Acidic side chains, exposed hydrophobic groups and a glycine-rich strand lie side by side at this site, with a basic helix nearby. A binder has to make up for the water it strips from the charged and polar groups while also fitting the greasy ones. The target is a DUF469 domain-containing protein from Piscirickettsiaceae, possibly just one domain of it, and the binder is a 126-residue nanobody. All structures and changes in binding described here come from computation, not from measurement.

Target sequence: MSIEQTTQRNRRLRKKLFVGEFTVHVFEVTLQLKEMSLESFEQFVDEFIDVIEENHLILGGSGDGTRQFRGIVASEKRYASATEEDRKTIEAWLKKQPQCDEATVGELVDMNDVF

Starting nanobody: EVQLVESGGGLVQAGDSLRLSCTASGRTRHRSTMAWFRQAPGKEREFVSVIDTKFEVTDYADSVRGRFSISADSAKNTVYLQMNSLKPEDTAVYYCAVALIRIIPPPIRESQFHHWGQGTQVTVSS

Folding the sequences together gives this model.
Amino acid sequence: MSIEQTTQRNRRLRKKLFVGEFTVHVFEVTLQLKEMSLESFEQFVDEFIDVIEENHLILGGSGDGTRQFRGIVASEKRYASATEEDRKTIEAWLKKQPQCDEATVGELVDMNDVF
Amino acid sequence: EVQLVESGGGLVQAGDSLRLSCTASGRTRHRSTMAWFRQAPGKEREFVSVIDTKFEVTDYADSVRGRFSISADSAKNTVYLQMNSLKPEDTAVYYCAVALIRIIPPPIRESQFHHWGQGTQVTVSS
Repeated sequence: MSIEQTTQRNRRLRKKLFVGEFTVHVFEVTLQLKEMSLESFEQFVDEFIDVIEENHLILGGSGDGTRQFRGIVASEKRYASATEEDRKTIEAWLKKQPQCDEATVGELVDMNDVF
Repeated sequence: EVQLVESGGGLVQAGDSLRLSCTASGRTRHRSTMAWFRQAPGKEREFVSVIDTKFEVTDYADSVRGRFSISADSAKNTVYLQMNSLKPEDTAVYYCAVALIRIIPPPIRESQFHHWGQGTQVTVSS
């Protein structure tokens, strides 16, 4: 097996594991929400996802609560990281929403340290 | 509100195949994570399979991996569960569910799903 073939296999493994040059950073969002109907909550979440996708991000959930929403925000591109500008944009939008009593936007972290 | 209707259940022999369908209607916007759960008599409802219909990313419970296959037809708002090499242990009511947002970290838990279908019975005789 050649050195080039070994290097290609190691690159494929780094890509599969999201490490090295394929490291991806994400950020957590934690919201304290006002009491609302399930329908209103779903409408708020739909609006939030719209903003997320407009900024070329994706939102996934990590919690079970209905008044404390926890989500992870990542780039929509598989091997790209969310940025500090993305954090600022999402934070600014969340802080304007009347449904939120509090909104906390976490620091950028390695995706592997969250999952 | 989103509505889910399952179909395709029935009585089959061990080793047979069945295909379940789940069609979503109503408020389906952004509801890309759909899953199958099952509940056998006297047991708690357990995860079977999940698909993110936007990215077509799938996962399976260990007990069905290699035998079951989940897929989607976005034009029909329908998710399918192809069940091959069925065993008596697969006998259960199978439920379709949709999550409010995309679910990123395993394990998949039923509390992450807010909308459920009525269920469809699958019975596998020896």

Residues are numbered sequentially along each chain, not by an antibody scheme. At the start, the binder's CDR1 faces the target's acidic helix around Asp46 and Asp50, CDR2 reaches target Glu53 and Ile58, and CDR3 spans target Phe41, Gly61 and Phe115. Each trial makes its swaps in the binder, working from the current lead, the best design up to that point.

Trial 1, Pro105→Glu + His114→Phe, is predicted to be beneficial and becomes the current lead. Both positions are in CDR3. His114 has no lasting contact, whereas Phe114 settles against target Leu38, Phe41 and Thr66. Glu105 only grazes target Phe115, on which the proline rests, and binder Ser111 loses its hydrogen bond to target Asp64. Burying the new ring is a plausible source of the gain, although the swaps are not tested separately.

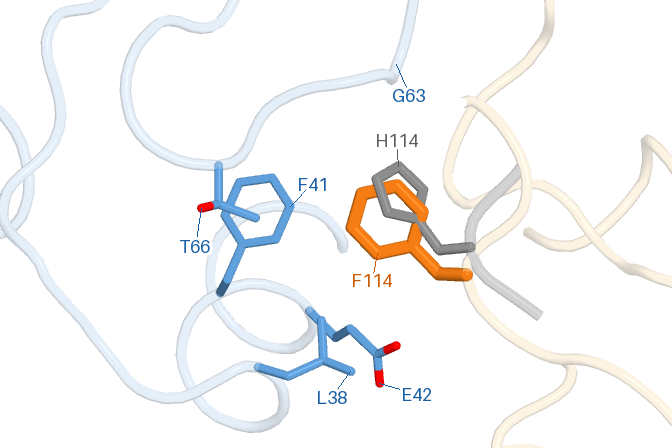
His114→Phe near target Leu38, Phe41 and Thr66, with the old side chain gray, the new one orange and target residues blue. Only one of the repeated predictions is pictured each time, with dashes for its possible hydrogen bonds; the text follows the consensus of the predictions, so the two can differ.

Trial 2, Arg31→Lys + Lys54→Gln, sends computed binding sharply down and is dropped. In the current lead, Arg31 of CDR1 forms a salt bridge with target Asp46, and Lys54 of CDR2 forms one with target Glu53. The variant cannot be placed reliably on the target. Glutamine has no charge, and lysine lacks arginine's broad hydrogen-bonding head, so either swap could be responsible.

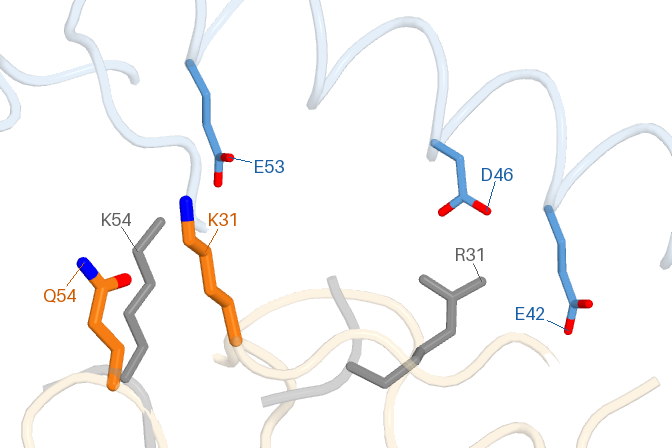
Arg31→Lys + Lys54→Gln, overlaid on the earlier pose, with target Glu42, Asp46 and Glu53.

Trial 3, Arg27→Asn + Arg31→Asn, is predicted to destabilize the complex severely and is also discarded. Both CDR1 arginines pair with target Asp46, and with short, neutral amides in their place no dependable binding geometry emerges. This suggests that the acidic helix needs positive partners, without showing which arginine matters more.

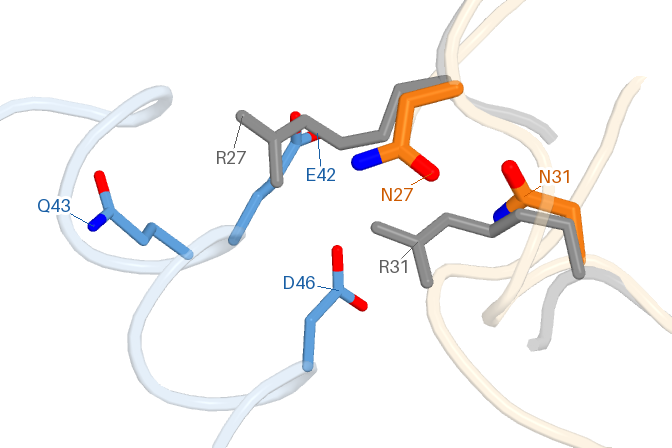
Arg27→Asn + Arg31→Asn, overlaid on the earlier pose, with target Glu42, Gln43 and Asp46.

In trial 4, Ser32→Glu + Pro106→Asp, computed binding goes up, and both swaps carry forward. Neither original residue steadily engages the target. Asp106 in CDR3 brushes target Arg12 and Leu13, bringing an acid toward the basic helix, but Glu32 in CDR1 sits near the like charge of target Glu53. Binder Arg27 gains a hydrogen bond to target Gln43, while binder Leu100 leaves target Val45. These mixed changes do not clearly explain the gain.

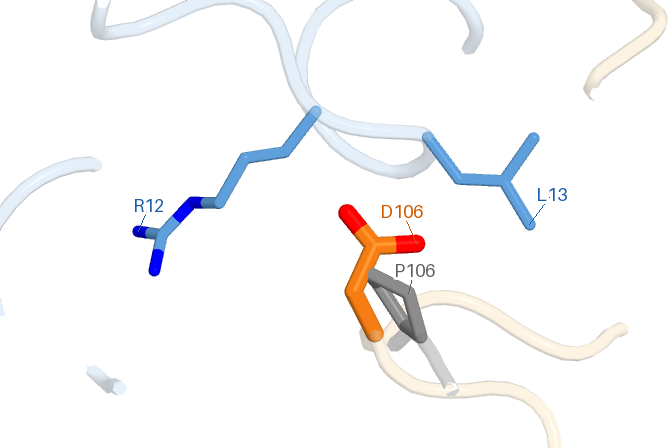
Pro106→Asp beside target Arg12 and Leu13.

Trial 5, Arg102→Tyr, is predicted to be deleterious, so arginine stays. This CDR3 residue lies against target Leu17 and bonds backbone to backbone with target Gly61. Tyrosine keeps that bond, but contacts target Arg12 and Leu13 instead and hydrogen-bonds to the Arg12 backbone. CDR2 picks up target Lys15, framework Arg65 approaches the like charge of target Arg11, and binder His30 loses its hydrogen bond to target Asp50. The rigid ring may win local contacts at the expense of the wider fit.

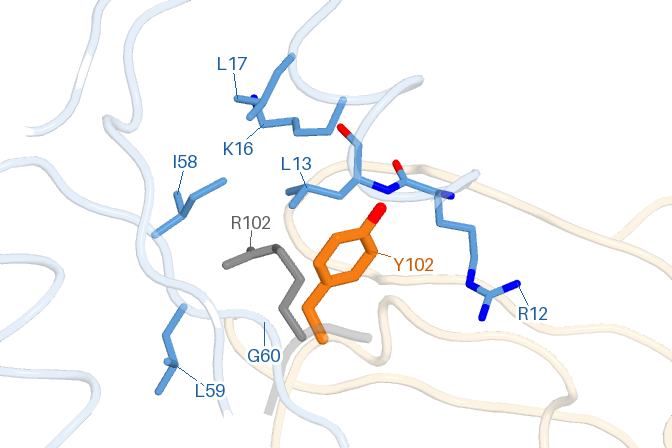
Arg102→Tyr among target Arg12, Leu13, Leu17 and Gly60.

With trial 6, Arg29→His, computed binding falls steeply and the swap is rejected. Arg29 in CDR1 forms a salt bridge with target Asp50, and the variant has no trustworthy placement. Histidine is shorter and mostly uncharged at neutral pH, so it probably cannot sustain the pairing.

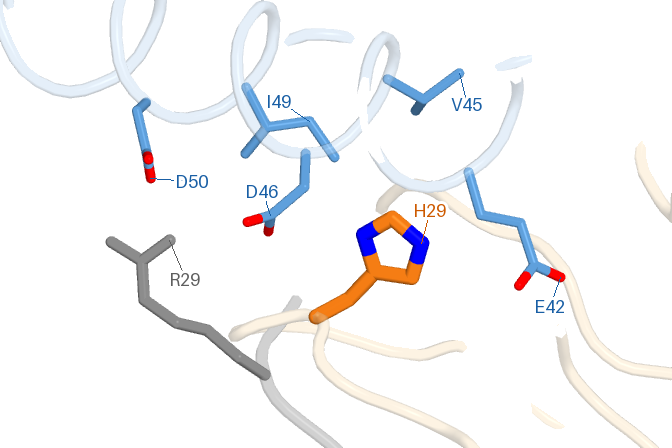
Arg29→His near target Asp46, Ile49 and Asp50.

Trial 7, Leu100→Asp, is predicted to be strongly deleterious and is not kept. Leu100 in CDR3 rests against target Phe41 and Glu42. Aspartate gives up that nonpolar contact and puts a negative charge beside Glu42, from which binder His115 also pulls away. Repulsion and lost burial are the likely costs.

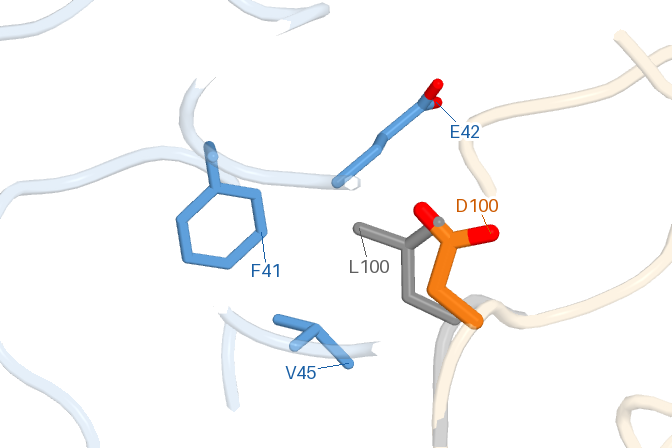
Leu100→Asp next to target Phe41, Glu42 and Val45.

Trial 8, Val57→Ile, is predicted to stabilize the complex and becomes the current lead. Either CDR2 side chain lies against target Lys16 and Leu17, and the extra carbon may fill the space better. New contacts appear in CDR3: Ile104 meets target Gly61 and bonds with it backbone to backbone, and Asp106 hydrogen-bonds to the backbone of target Leu13. Some of the benefit may therefore be indirect.

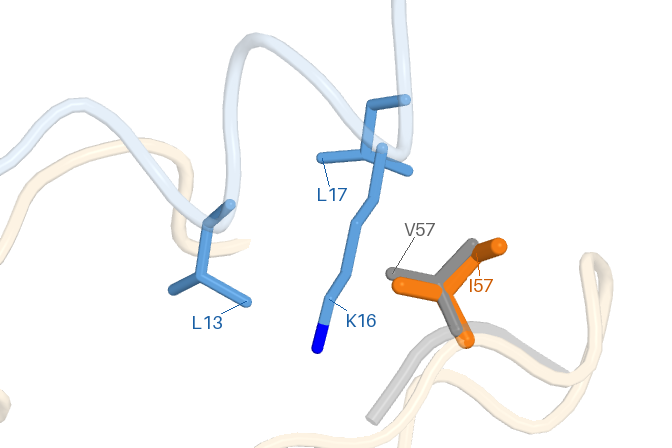
Val57→Ile with target Leu13, Lys16 and Leu17.

Trial 9, Ile101→Leu + Asp106→Arg, lowers computed binding, and neither CDR3 swap is retained. Ile101 contacts target Gly61, Gly63 and Phe69, while leucine trades Gly63 for Leu59 and Gly60. Asp106 touches target Asn10 and hydrogen-bonds to the backbone of Arg12 and Leu13, but arginine finds no stable partner. Binder Ile57 and Thr58 also let go of the basic helix, although binder Lys54 regains its salt bridge to target Glu53. A positive charge may suit that helix poorly, but the leucine could share the blame.

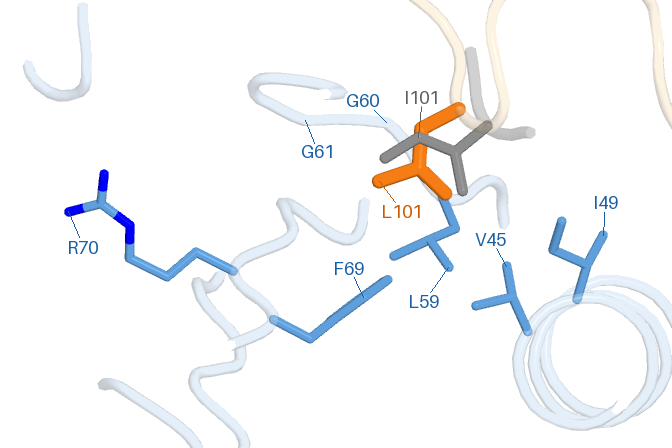
Ile101→Leu with target Leu59, Gly60, Gly61 and Phe69.

Trial 10, Ile104→Arg, is predicted to destabilize the complex greatly and is set aside. Ile104 in CDR3 nestles among target Phe18, Gly60, Gly61 and Ile72 and makes its backbone bond to Gly61. With arginine, no convincing arrangement of the complex is found. A long, charged side chain is probably hard to accommodate in this largely nonpolar spot.

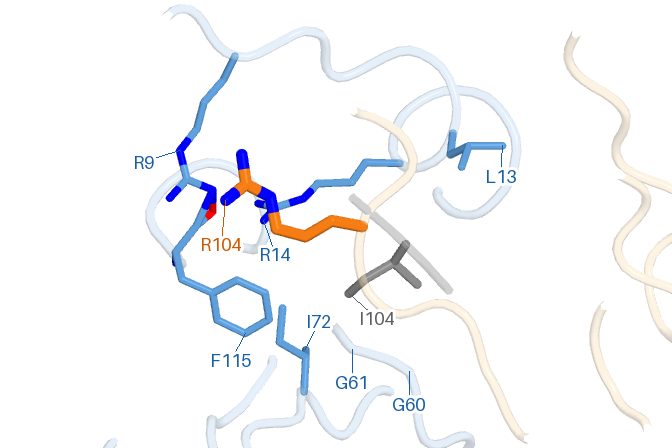
Ile104→Arg, overlaid on the earlier pose, with target Arg14, Gly60, Gly61 and Ile72.

For trial 11, Arg102→Pro + Arg109→Ser, computed binding goes down and the current lead stands. Proline, which has no backbone NH, loses both the bond to target Gly61 and the contact with Leu17, and only skims Leu59. Ser109, also in CDR3, forfeits the salt bridge to target Asp64. The nanobody shifts, and CDR2 loses contacts with target Arg12, Lys16 and Leu17 while regaining Glu53. Either swap could account for the decline.

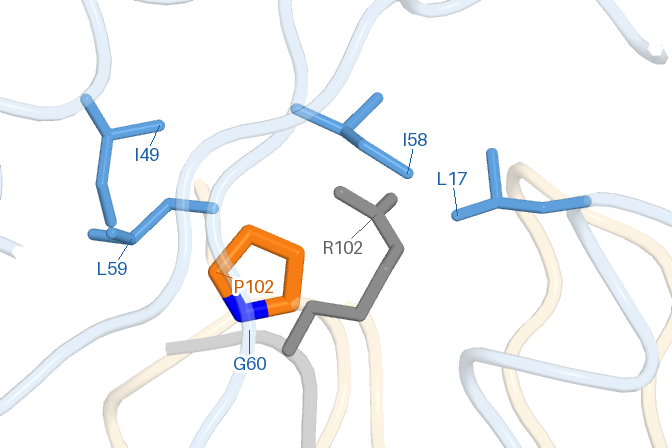
Arg102→Pro near target Leu17, Ile58, Leu59 and Gly60.

Trial 12, Glu56→Gly + Phe114→His, is predicted to be highly deleterious and is abandoned. Position 56 in CDR2 makes no persistent contact in either form. His114 keeps target Leu38 but loses Phe41 and Thr66. Among other rearrangements, binder Arg31 loses its salt bridge to target Asp46. The result fits a preference for phenylalanine at 114, though glycine may also loosen CDR2.

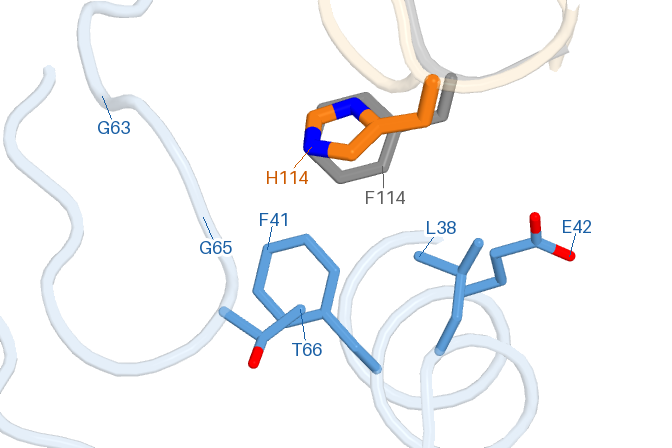
Phe114→His with target Leu38, Phe41 and Thr66.

Trial 13, Ile104→Val, is predicted to be neutral, and the current lead keeps isoleucine. Valine preserves the contacts with target Phe18, Gly60 and Gly61 and the backbone bond, exchanging Ile72 for Arg14. The spot appears to accept either branched hydrophobic residue.

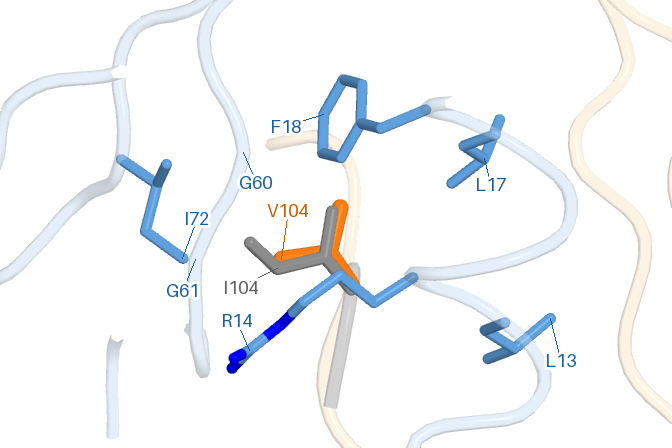
Ile104→Val among target Arg14, Phe18, Gly60, Gly61 and Ile72.

Trial 14, His30→Lys, brings a large drop in computed binding and is not adopted. His30 in CDR1 lies against target Asp46 and Ile49 and hydrogen-bonds to Asp50. The lysine variant has no reliable position on the target. Even beside these acids, a positive charge seems unable to replace the ring's shape and hydrogen bonding.

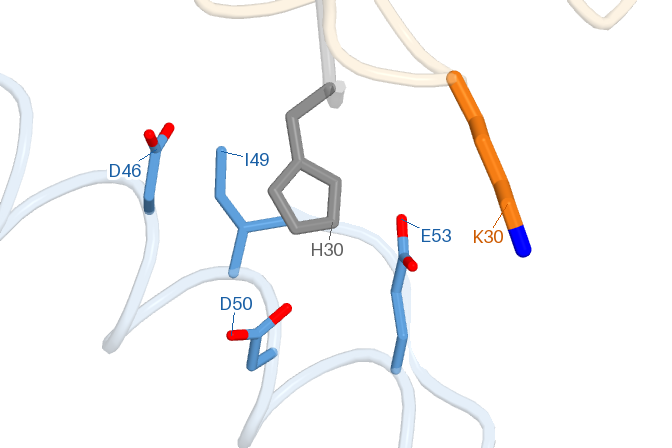
His30→Lys, overlaid on the earlier pose, with target Asp46, Ile49 and Asp50.

Trial 15, Arg102→Trp + Phe114→His, is predicted to destabilize the complex and is not taken forward. Tryptophan keeps the backbone bond to target Gly61 and leaves Leu17 to spread over Arg12, Leu13, Lys16, Ile58 and Gly60. His114 again holds only target Leu38. The binder moves: its Arg29 and Lys54 gain salt bridges, but His30 loses its hold on the acidic helix. The bulky ring may displace the nanobody as tyrosine seems to, but its effect cannot be separated from that of His114.

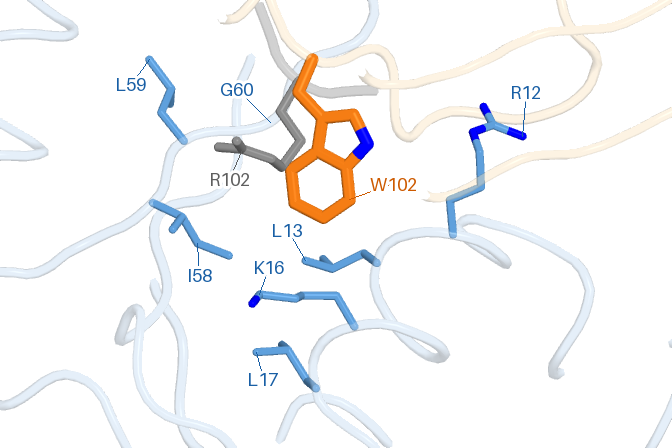
Arg102→Trp with target Arg12, Leu13, Lys16, Ile58 and Gly60.

The best design overall comes from trial 8 and carries Ser32→Glu + Val57→Ile + Pro105→Glu + Pro106→Asp + His114→Phe. Its predicted binding is far better than that of the starting nanobody, and its modelled interface is moderately confident.

Final nanobody: EVQLVESGGGLVQAGDSLRLSCTASGRTRHRETMAWFRQAPGKEREFVSVIDTKFEITDYADSVRGRFSISADSAKNTVYLQMNSLKPEDTAVYYCAVALIRIIEDPIRESQFFHWGQGTQVTVSS

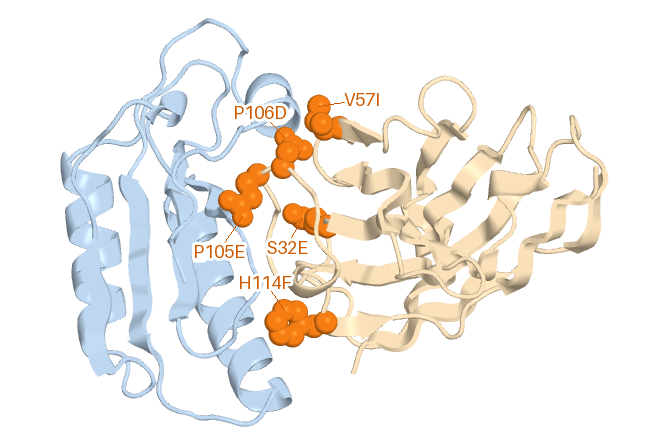
The final complex, with the target pale blue, the binder pale orange and side chains that differ from the start as orange spheres.

Against the target's acidic helix, the predictions favor binder Arg29 and His30, along with Arg27 and Arg31, which are tested only in paired swaps. They favor nonpolar side chains on the hydrophobic surfaces: binder Leu100 and probably Phe114 by target Phe41, isoleucine or valine at 104 by target Phe18, and Ile57 by target Leu17. Along the glycine-rich strand, the best design keeps binder Ile101 and uses Arg102 and Ile104 for backbone bonds to target Gly61. Binder Asp106 appears to suit the basic helix, and binder Arg109 pairs with target Asp64, though neither is tested alone.

The predictions argue against aspartate at binder position 100, arginine at 104, histidine at 29 and lysine at 30. Every variant with tyrosine, tryptophan or proline at 102 also has lower computed binding, so extra contacts there are no assurance of a better fit.